# An antibody Fv against a cupin type-2 domain protein

A valine at the end of a hydrophobic helical stretch marks this site on a bacterial cupin type-2 domain-containing protein. Both chains of the starting antibody fragment touched it. Every structure here was computed, and every statement about binding comes from a prediction rather than a measurement.

Target sequence: MSSFRARWDDLPEREVLTNNFRTAMTGKETGVNRIRWIHPTVVPTHSHPDCEQTVIVTKGRIIFTVEDDEFTLEPGEIAILPRNVPHGGRSIEGEAEFIEIFAPTRIENLLGFVGSSSMPDPDEGTGA

Starting antibody: VH: EVKLVESGGGLGQPGGSLRLSCATSGFTLSDYAMNWARQPPGKALEWLGFILDKFHGETTEYSASVKGRFTISRDNSQGILYLQMNTLRAEDSATYYCARGNQKGFDYWGQGTSVTVSS VL: DVLMTQTPLSLPVSLGDQASISCRFSQSSPYGDPSYFLEWYLQKSGQSPKLLIYKASDRASGVPDRFSGSGSGTDFTLKISRVEAEDLGVYYCFQGLGLPLTFGGGTKLEIK

Structure prediction before any mutation:
Amino acid sequence: MSSFRARWDDLPEREVLTNNFRTAMTGKETGVNRIRWIHPTVVPTHSHPDCEQTVIVTKGRIIFTVEDDEFTLEPGEIAILPRNVPHGGRSIEGEAEFIEIFAPTRIENLLGFVGSSSMPDPDEGTGA
Amino acid sequence: EVKLVESGGGLGQPGGSLRLSCATSGFTLSDYAMNWARQPPGKALEWLGFILDKFHGETTEYSASVKGRFTISRDNSQGILYLQMNTLRAEDSATYYCARGNQKGFDYWGQGTSVTVSS
Amino acid sequence: DVLMTQTPLSLPVSLGDQASISCRFSQSSPYGDPSYFLEWYLQKSGQSPKLLIYKASDRASGVPDRFSGSGSGTDFTLKISRVEAEDLGVYYCFQGLGLPLTFGGGTKLEIK
């Protein structure tokens, strides 16, 4: 498989917080994640001193918090967060999906794959 | 059958260099994150660094104890992982392991290769 | 750096005893729940480490169900319900949540 392209569904997905699933593909300059939330999901307020973050909702709706503001993002909507801007979020209902882009790449987003591979887990059926 | 075999250990000099190899078989190396760890005699395991798979930029990172002195690389076509150890110190004396990452952690480890740096 | 404190350092047991090993983090992370990045390894004398538990509580393939992991936040526990001779060795917790990645200091499970 070419290292220049992949299908999200062919890459490993890892639960990183309760009901919060990350798939990642990372270049030298940027990192891209597909995030999938299943209700209920909460991501506590945090910030990124070393990178800018873009969020693009592709499915469902999420509540996004930025500093003191709270708003709903729907499919096709985008938010861009400069360095050090506090943000968080939570699910509303069902399943939601969004793309995250970080510039430069955030190594911490890849830590779920340090003890893992780009290959799907061969031990299917256990769910564990 | 997945197999990892370290080699290249031995006696080193302070300030010198050694290169360790981890020969891999039974899987496509570029598809996996690979890690190096070490264990000084009678002491705890220490993670040294990783190289991620081809979809995660083959990104490398290192522990503070070796950053700037050690370099992880690999030859995906030959299936060989390397650890270049420069500016050796006595505290680098240890058994060195390579380990393969998967979604469930480090699922395969080599048997280790011993490095002794004279004090 | 995230520090992991593993206790006890030595755990003498009789065969058949229950054993309990603790691993504690110095701090939490907004980047992920530590339980999804917490692993346990066993290293028997003269051998390479072997994965026992991942995601804090999930057993790796072939690991007997007498091994169980639990915990959340910054405190995690590995329990062995009935120690057998093959369980003797050094246990390590490992965190994949933050850089640098770290093993705990180890717990030697040994016969009294």

Numbering is sequential along each chain. The valine, target Val114, sits with Ile107, Leu110 and Leu111, near strands and a loop running from Gly115 to Asp121. Each variant was made from and compared with the working design, the best one so far.

## The helix and its neighbouring strands

Heavy-chain Ala33→Leu + light-chain Tyr31→Trp was predicted to strongly disfavor complex formation. Ala33, in CDR-H1, had rested against target Val114, and Tyr31, in CDR-L1, against target His48, Arg106 and Glu108. Both replacements were larger, so crowding was plausible, but the variant could not be placed reliably and neither change could be singled out.

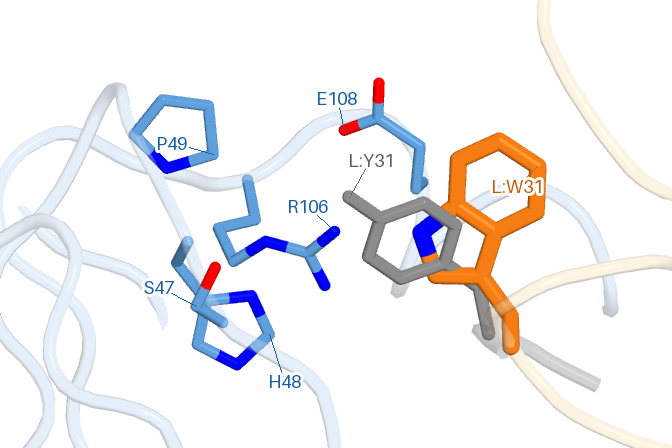
Light-chain Tyr31→Trp laid onto the earlier pose, with the old side chain gray, the new one orange, and target residues including His48, Arg106 and Glu108 blue. The close-ups each come from a single predicted structure, whose polar contacts are dashed; a bond that most other predictions lack is treated as absent in the text.

When light-chain Tyr36→Asn was introduced, the modelled complex was weaker. This CDR-L1 tyrosine had lain along target Glu15, Val16 and Leu17, hydrogen-bonding to Glu15 and, through its backbone, to Arg14. Asparagine was probably too short to cover that strand, although no dependable pose showed this.

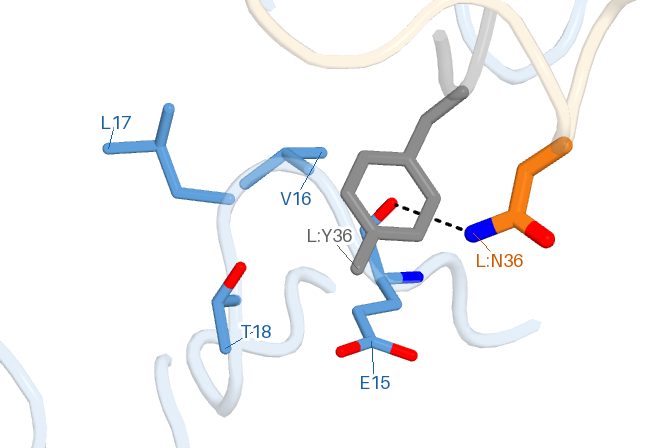
Light-chain Tyr36→Asn beside target Glu15, Val16 and Leu17.

For heavy-chain His56→Asn + light-chain Tyr36→Ser, the predicted outcome was a large loss of affinity. His56, in CDR-H2, had hydrogen-bonded to the backbone of target Ala24 and nestled against Ala24, Leu110 and Phe113. The new geometry was uncertain, but replacing both rings with small polar groups presumably sacrificed packing.

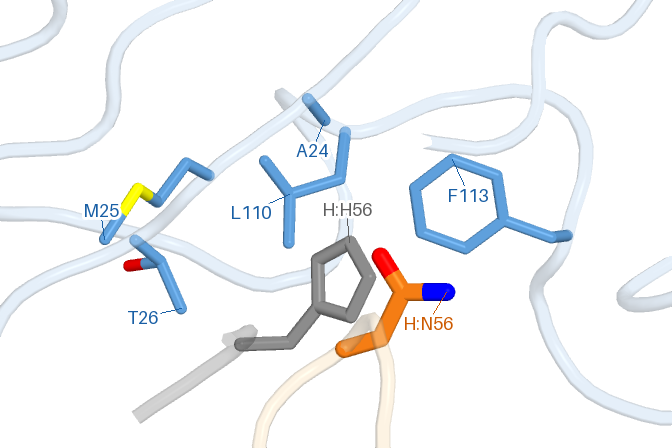
Heavy-chain His56→Asn near target Ala24, Leu110 and Phe113.

## CDR-H3 and CDR-L3

Following heavy-chain Gln103→Glu, the antibody was predicted to bind about as strongly as before. The glutamine had touched target Pro12 and Ser116. Glutamate instead formed a salt bridge with target Arg14 but also approached Glu124, so attraction and repulsion may have cancelled. The starting antibody remained the working design.

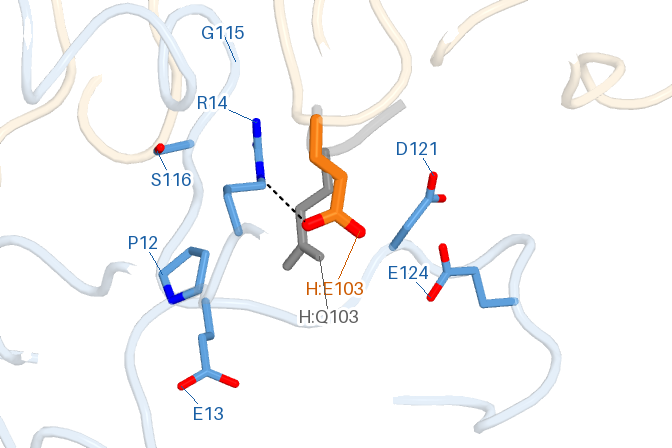
Heavy-chain Gln103→Glu among target Pro12, Arg14, Ser116 and Glu124.

With light-chain Gly96→Ser applied, predicted binding was enhanced, and the change was carried forward. Glycine had only grazed target Leu111, and serine only grazed Leu111 and Arg14, which explained little. Elsewhere, heavy-chain Ala33 gained a backbone hydrogen bond with target Ser116. Being less flexible than glycine, serine may have acted indirectly by steadying CDR-L3 and its neighbours.

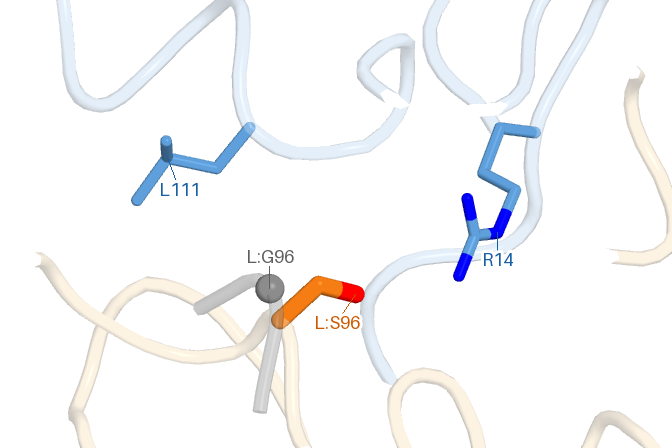
Light-chain Gly96→Ser with target Arg14 and Leu111.

## CDR-H1, CDR-H2 and the light-chain loops

Once heavy-chain Asp31→His + light-chain Phe37→Glu was introduced, the computed verdict was a large impairment of binding. His31 touched target Pro122 but lacked the backbone hydrogen bond that Asp31 had made with Ser118. Phe37 had covered target Val16 and Gly112, whereas Glu37 paired with Arg14. Heavy-chain backbone bonds to target Gly115 and Ser116 also disappeared, and the new salt bridge apparently could not compensate.

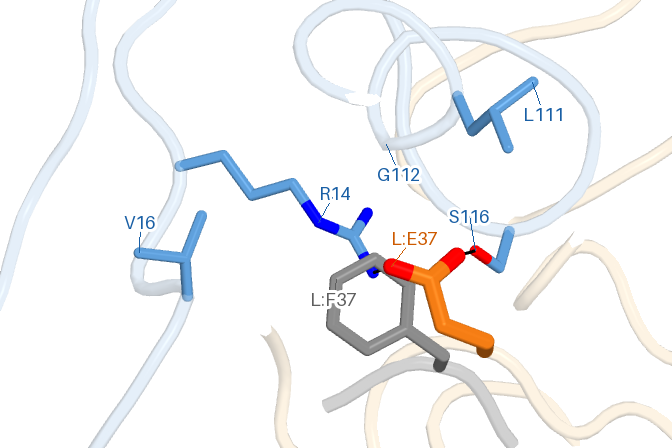
Light-chain Phe37→Glu near target Arg14, Val16 and Gly112.

Heavy-chain His56→Asn alone was predicted to disfavor complex formation. Asparagine bonded to the backbone of target Thr26 instead of Ala24, keeping contact with Leu110 but losing Phe113. Heavy-chain hydrogen bonds to target Ser116 and Ser118 were lost too. The histidine ring seemed better shaped to bridge strand and helix.

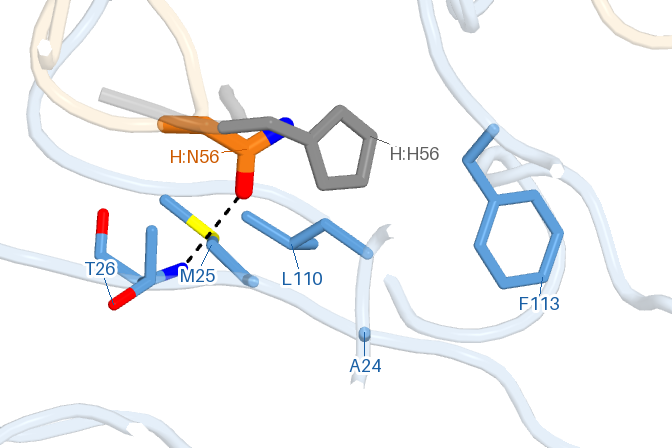
Heavy-chain His56→Asn with target Ala24, Thr26, Leu110 and Phe113.

When light-chain Tyr31→Asn + Leu99→Ser was introduced, the modelled complex was much tighter, and this variant became the working design. Tyr31 had by then been leaning on target His46. Asn31 hydrogen-bonded to target Arg22 and the backbone of Glu108, suggesting that a compact amide, able to donate and accept, suited this polar spot. In CDR-L3, Ser99 kept the leucine's contact with target Leu111 but not Ile107, while heavy-chain Thr59 shifted from target Ile107 to Leu110. The credit belonged to the pair, since neither change was tested alone.

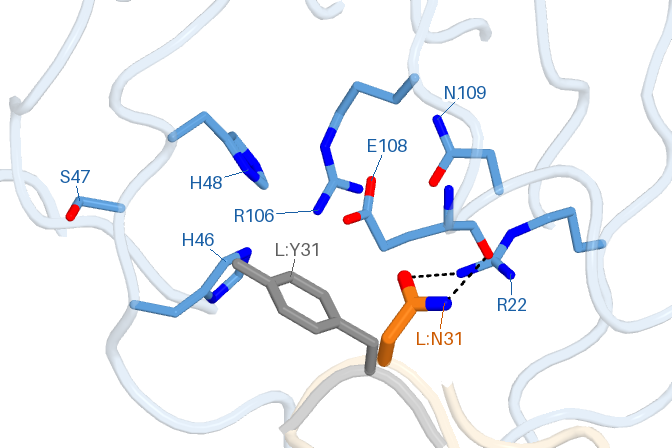
Light-chain Tyr31→Asn among target Arg22, His46 and Glu108.

For heavy-chain His56→Asn in this new background, the predicted outcome was a loss of affinity. Asparagine bonded to both the backbone and side chain of target Thr26, yet again gave up Ala24 and Phe113. CDR-H1 also lost contacts with target Val114, Ser116 and Ser118. Extra hydrogen bonding was apparently no substitute for the ring's fit.

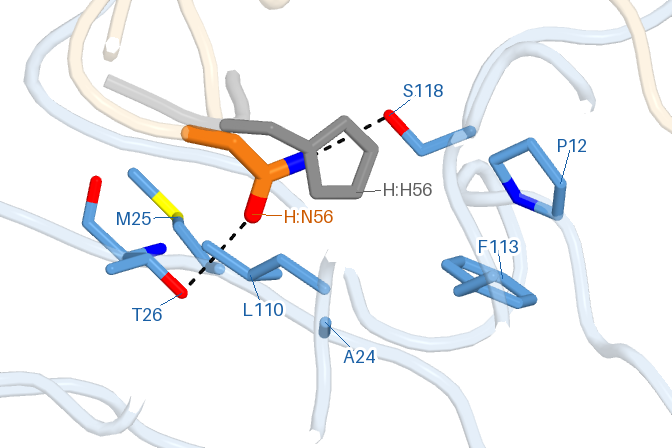
Heavy-chain His56→Asn near target Ala24, Thr26, Phe113 and Ser118.

## The target loop and the light-chain face

Following heavy-chain Gln103→Pro + light-chain Tyr36→Asp, the antibody was predicted to bind far more weakly. In the working design, Gln103 hydrogen-bonded to the backbones of target Gly115 and Met119. Proline, which has no hydrogen to donate, merely touched Gly115. Asp36 kept the backbone bond to target Arg14 but lost the tyrosine's hold on Glu15, Val16 and Leu17. Either change could have been costly.

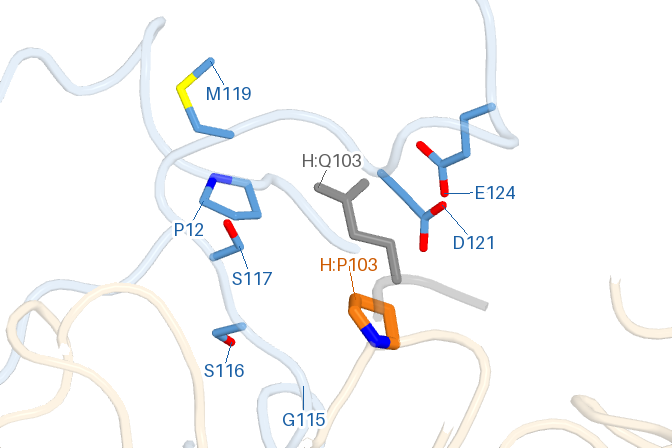
Heavy-chain Gln103→Pro beside target Gly115, Ser116, Met119 and Asp121.

With light-chain Ser96→Pro applied, predicted binding was greatly reduced. Serine had lightly brushed target Leu111 and Val114, whereas proline met Ile107 in a different overall pose. Its constrained backbone may have reshaped CDR-L3.

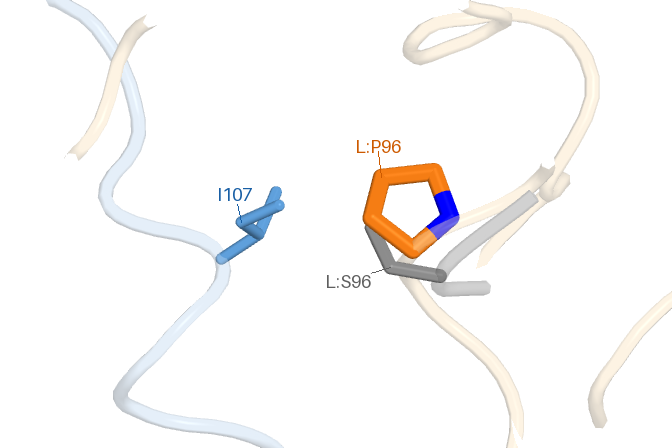
Light-chain Ser96→Pro near target Ile107, with the earlier antibody laid onto the new pose.

## Around the helix with CDR-H2, CDR-H3 and CDR-L1

Once heavy-chain His56→Asn + light-chain Gly32→Leu was introduced, the computed verdict was a severe impairment of binding. Asn56 again exchanged target Ala24 and Phe113 for Thr26. Leu32 pressed on target Val16, which glycine had scarcely reached, while light-chain Asn31 stopped packing against target Glu108. The added bulk may have disturbed CDR-L1, compounding the loss of histidine.

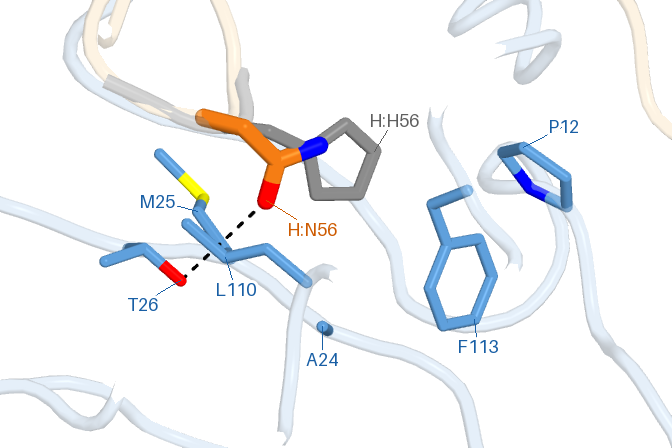
Heavy-chain His56→Asn among target Ala24, Met25, Thr26 and Phe113.

Heavy-chain Gln103→Glu + light-chain Asn31→Tyr was predicted to disfavor complex formation. Glu103 left the target loop to touch Arg14, while Tyr31 lay against target His46 and His48 without bonding to Arg22 or Glu108. This fitted a preference for asparagine, but did not isolate it, because Gln103 now also had hydrogen bonds to lose.

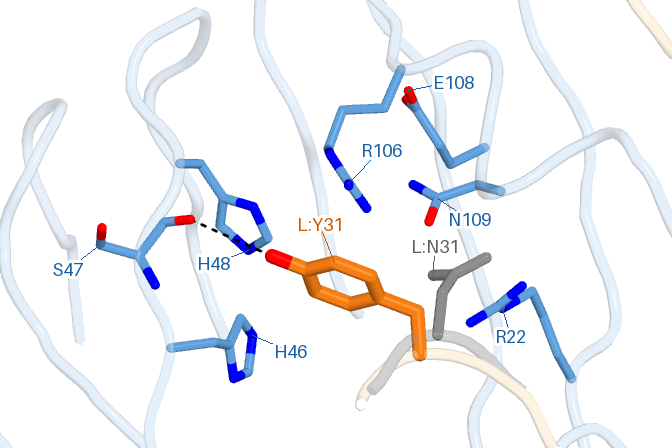
Light-chain Asn31→Tyr with target Arg22, His46, His48 and Glu108.

When heavy-chain Leu52→Pro was introduced, the modelled complex was much weaker. Leucine had sat against target Leu110 and Val114, whereas proline made no consistent contact. CDR-H1 also lost its backbone bonds to target Ser116 and Ser118. Lost hydrophobic packing and a distorted CDR-H2 were both plausible causes.

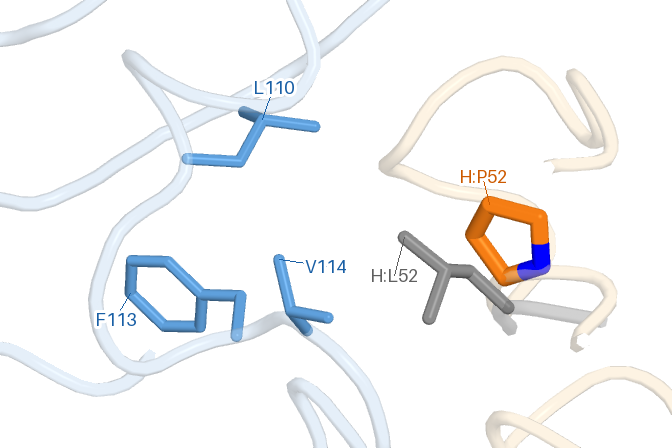
Heavy-chain Leu52→Pro beside target Leu110, Phe113 and Val114.

## The whole interface

The best design carried light-chain Tyr31→Asn + Gly96→Ser + Leu99→Ser, with the heavy chain unchanged. It was predicted to bind far better than the starting antibody, with moderate confidence in its modelled interface.

Final antibody: VH: EVKLVESGGGLGQPGGSLRLSCATSGFTLSDYAMNWARQPPGKALEWLGFILDKFHGETTEYSASVKGRFTISRDNSQGILYLQMNTLRAEDSATYYCARGNQKGFDYWGQGTSVTVSS VL: DVLMTQTPLSLPVSLGDQASISCRFSQSSPNGDPSYFLEWYLQKSGQSPKLLIYKASDRASGVPDRFSGSGSGTDFTLKISRVEAEDLGVYYCFQSLGSPLTFGGGTKLEIK

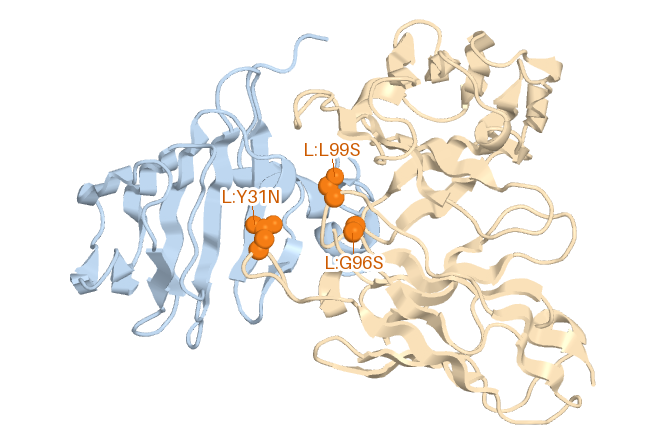
The final complex, with the target pale blue, the antibody pale orange and the changed side chains as orange spheres.

The predictions favored hydrophobic cover for the target helix around Val114, supplied by heavy-chain Ala33, Phe50 and Leu52 and light-chain Leu101. Along the target strands they favored rings, most clearly heavy-chain His56 and light-chain Tyr36, with heavy-chain Phe55 and light-chain Phe37 packing alongside. The target loop was held largely through backbone hydrogen bonds from the heavy chain.

In the light chain, the predictions favored small polar side chains: serine at 96, and asparagine at 31 together with serine at 99. They argued against proline at heavy-chain 52 or light-chain 96, and against trading the rings on the strands for short polar or acidic groups, even when a new hydrogen bond or salt bridge appeared.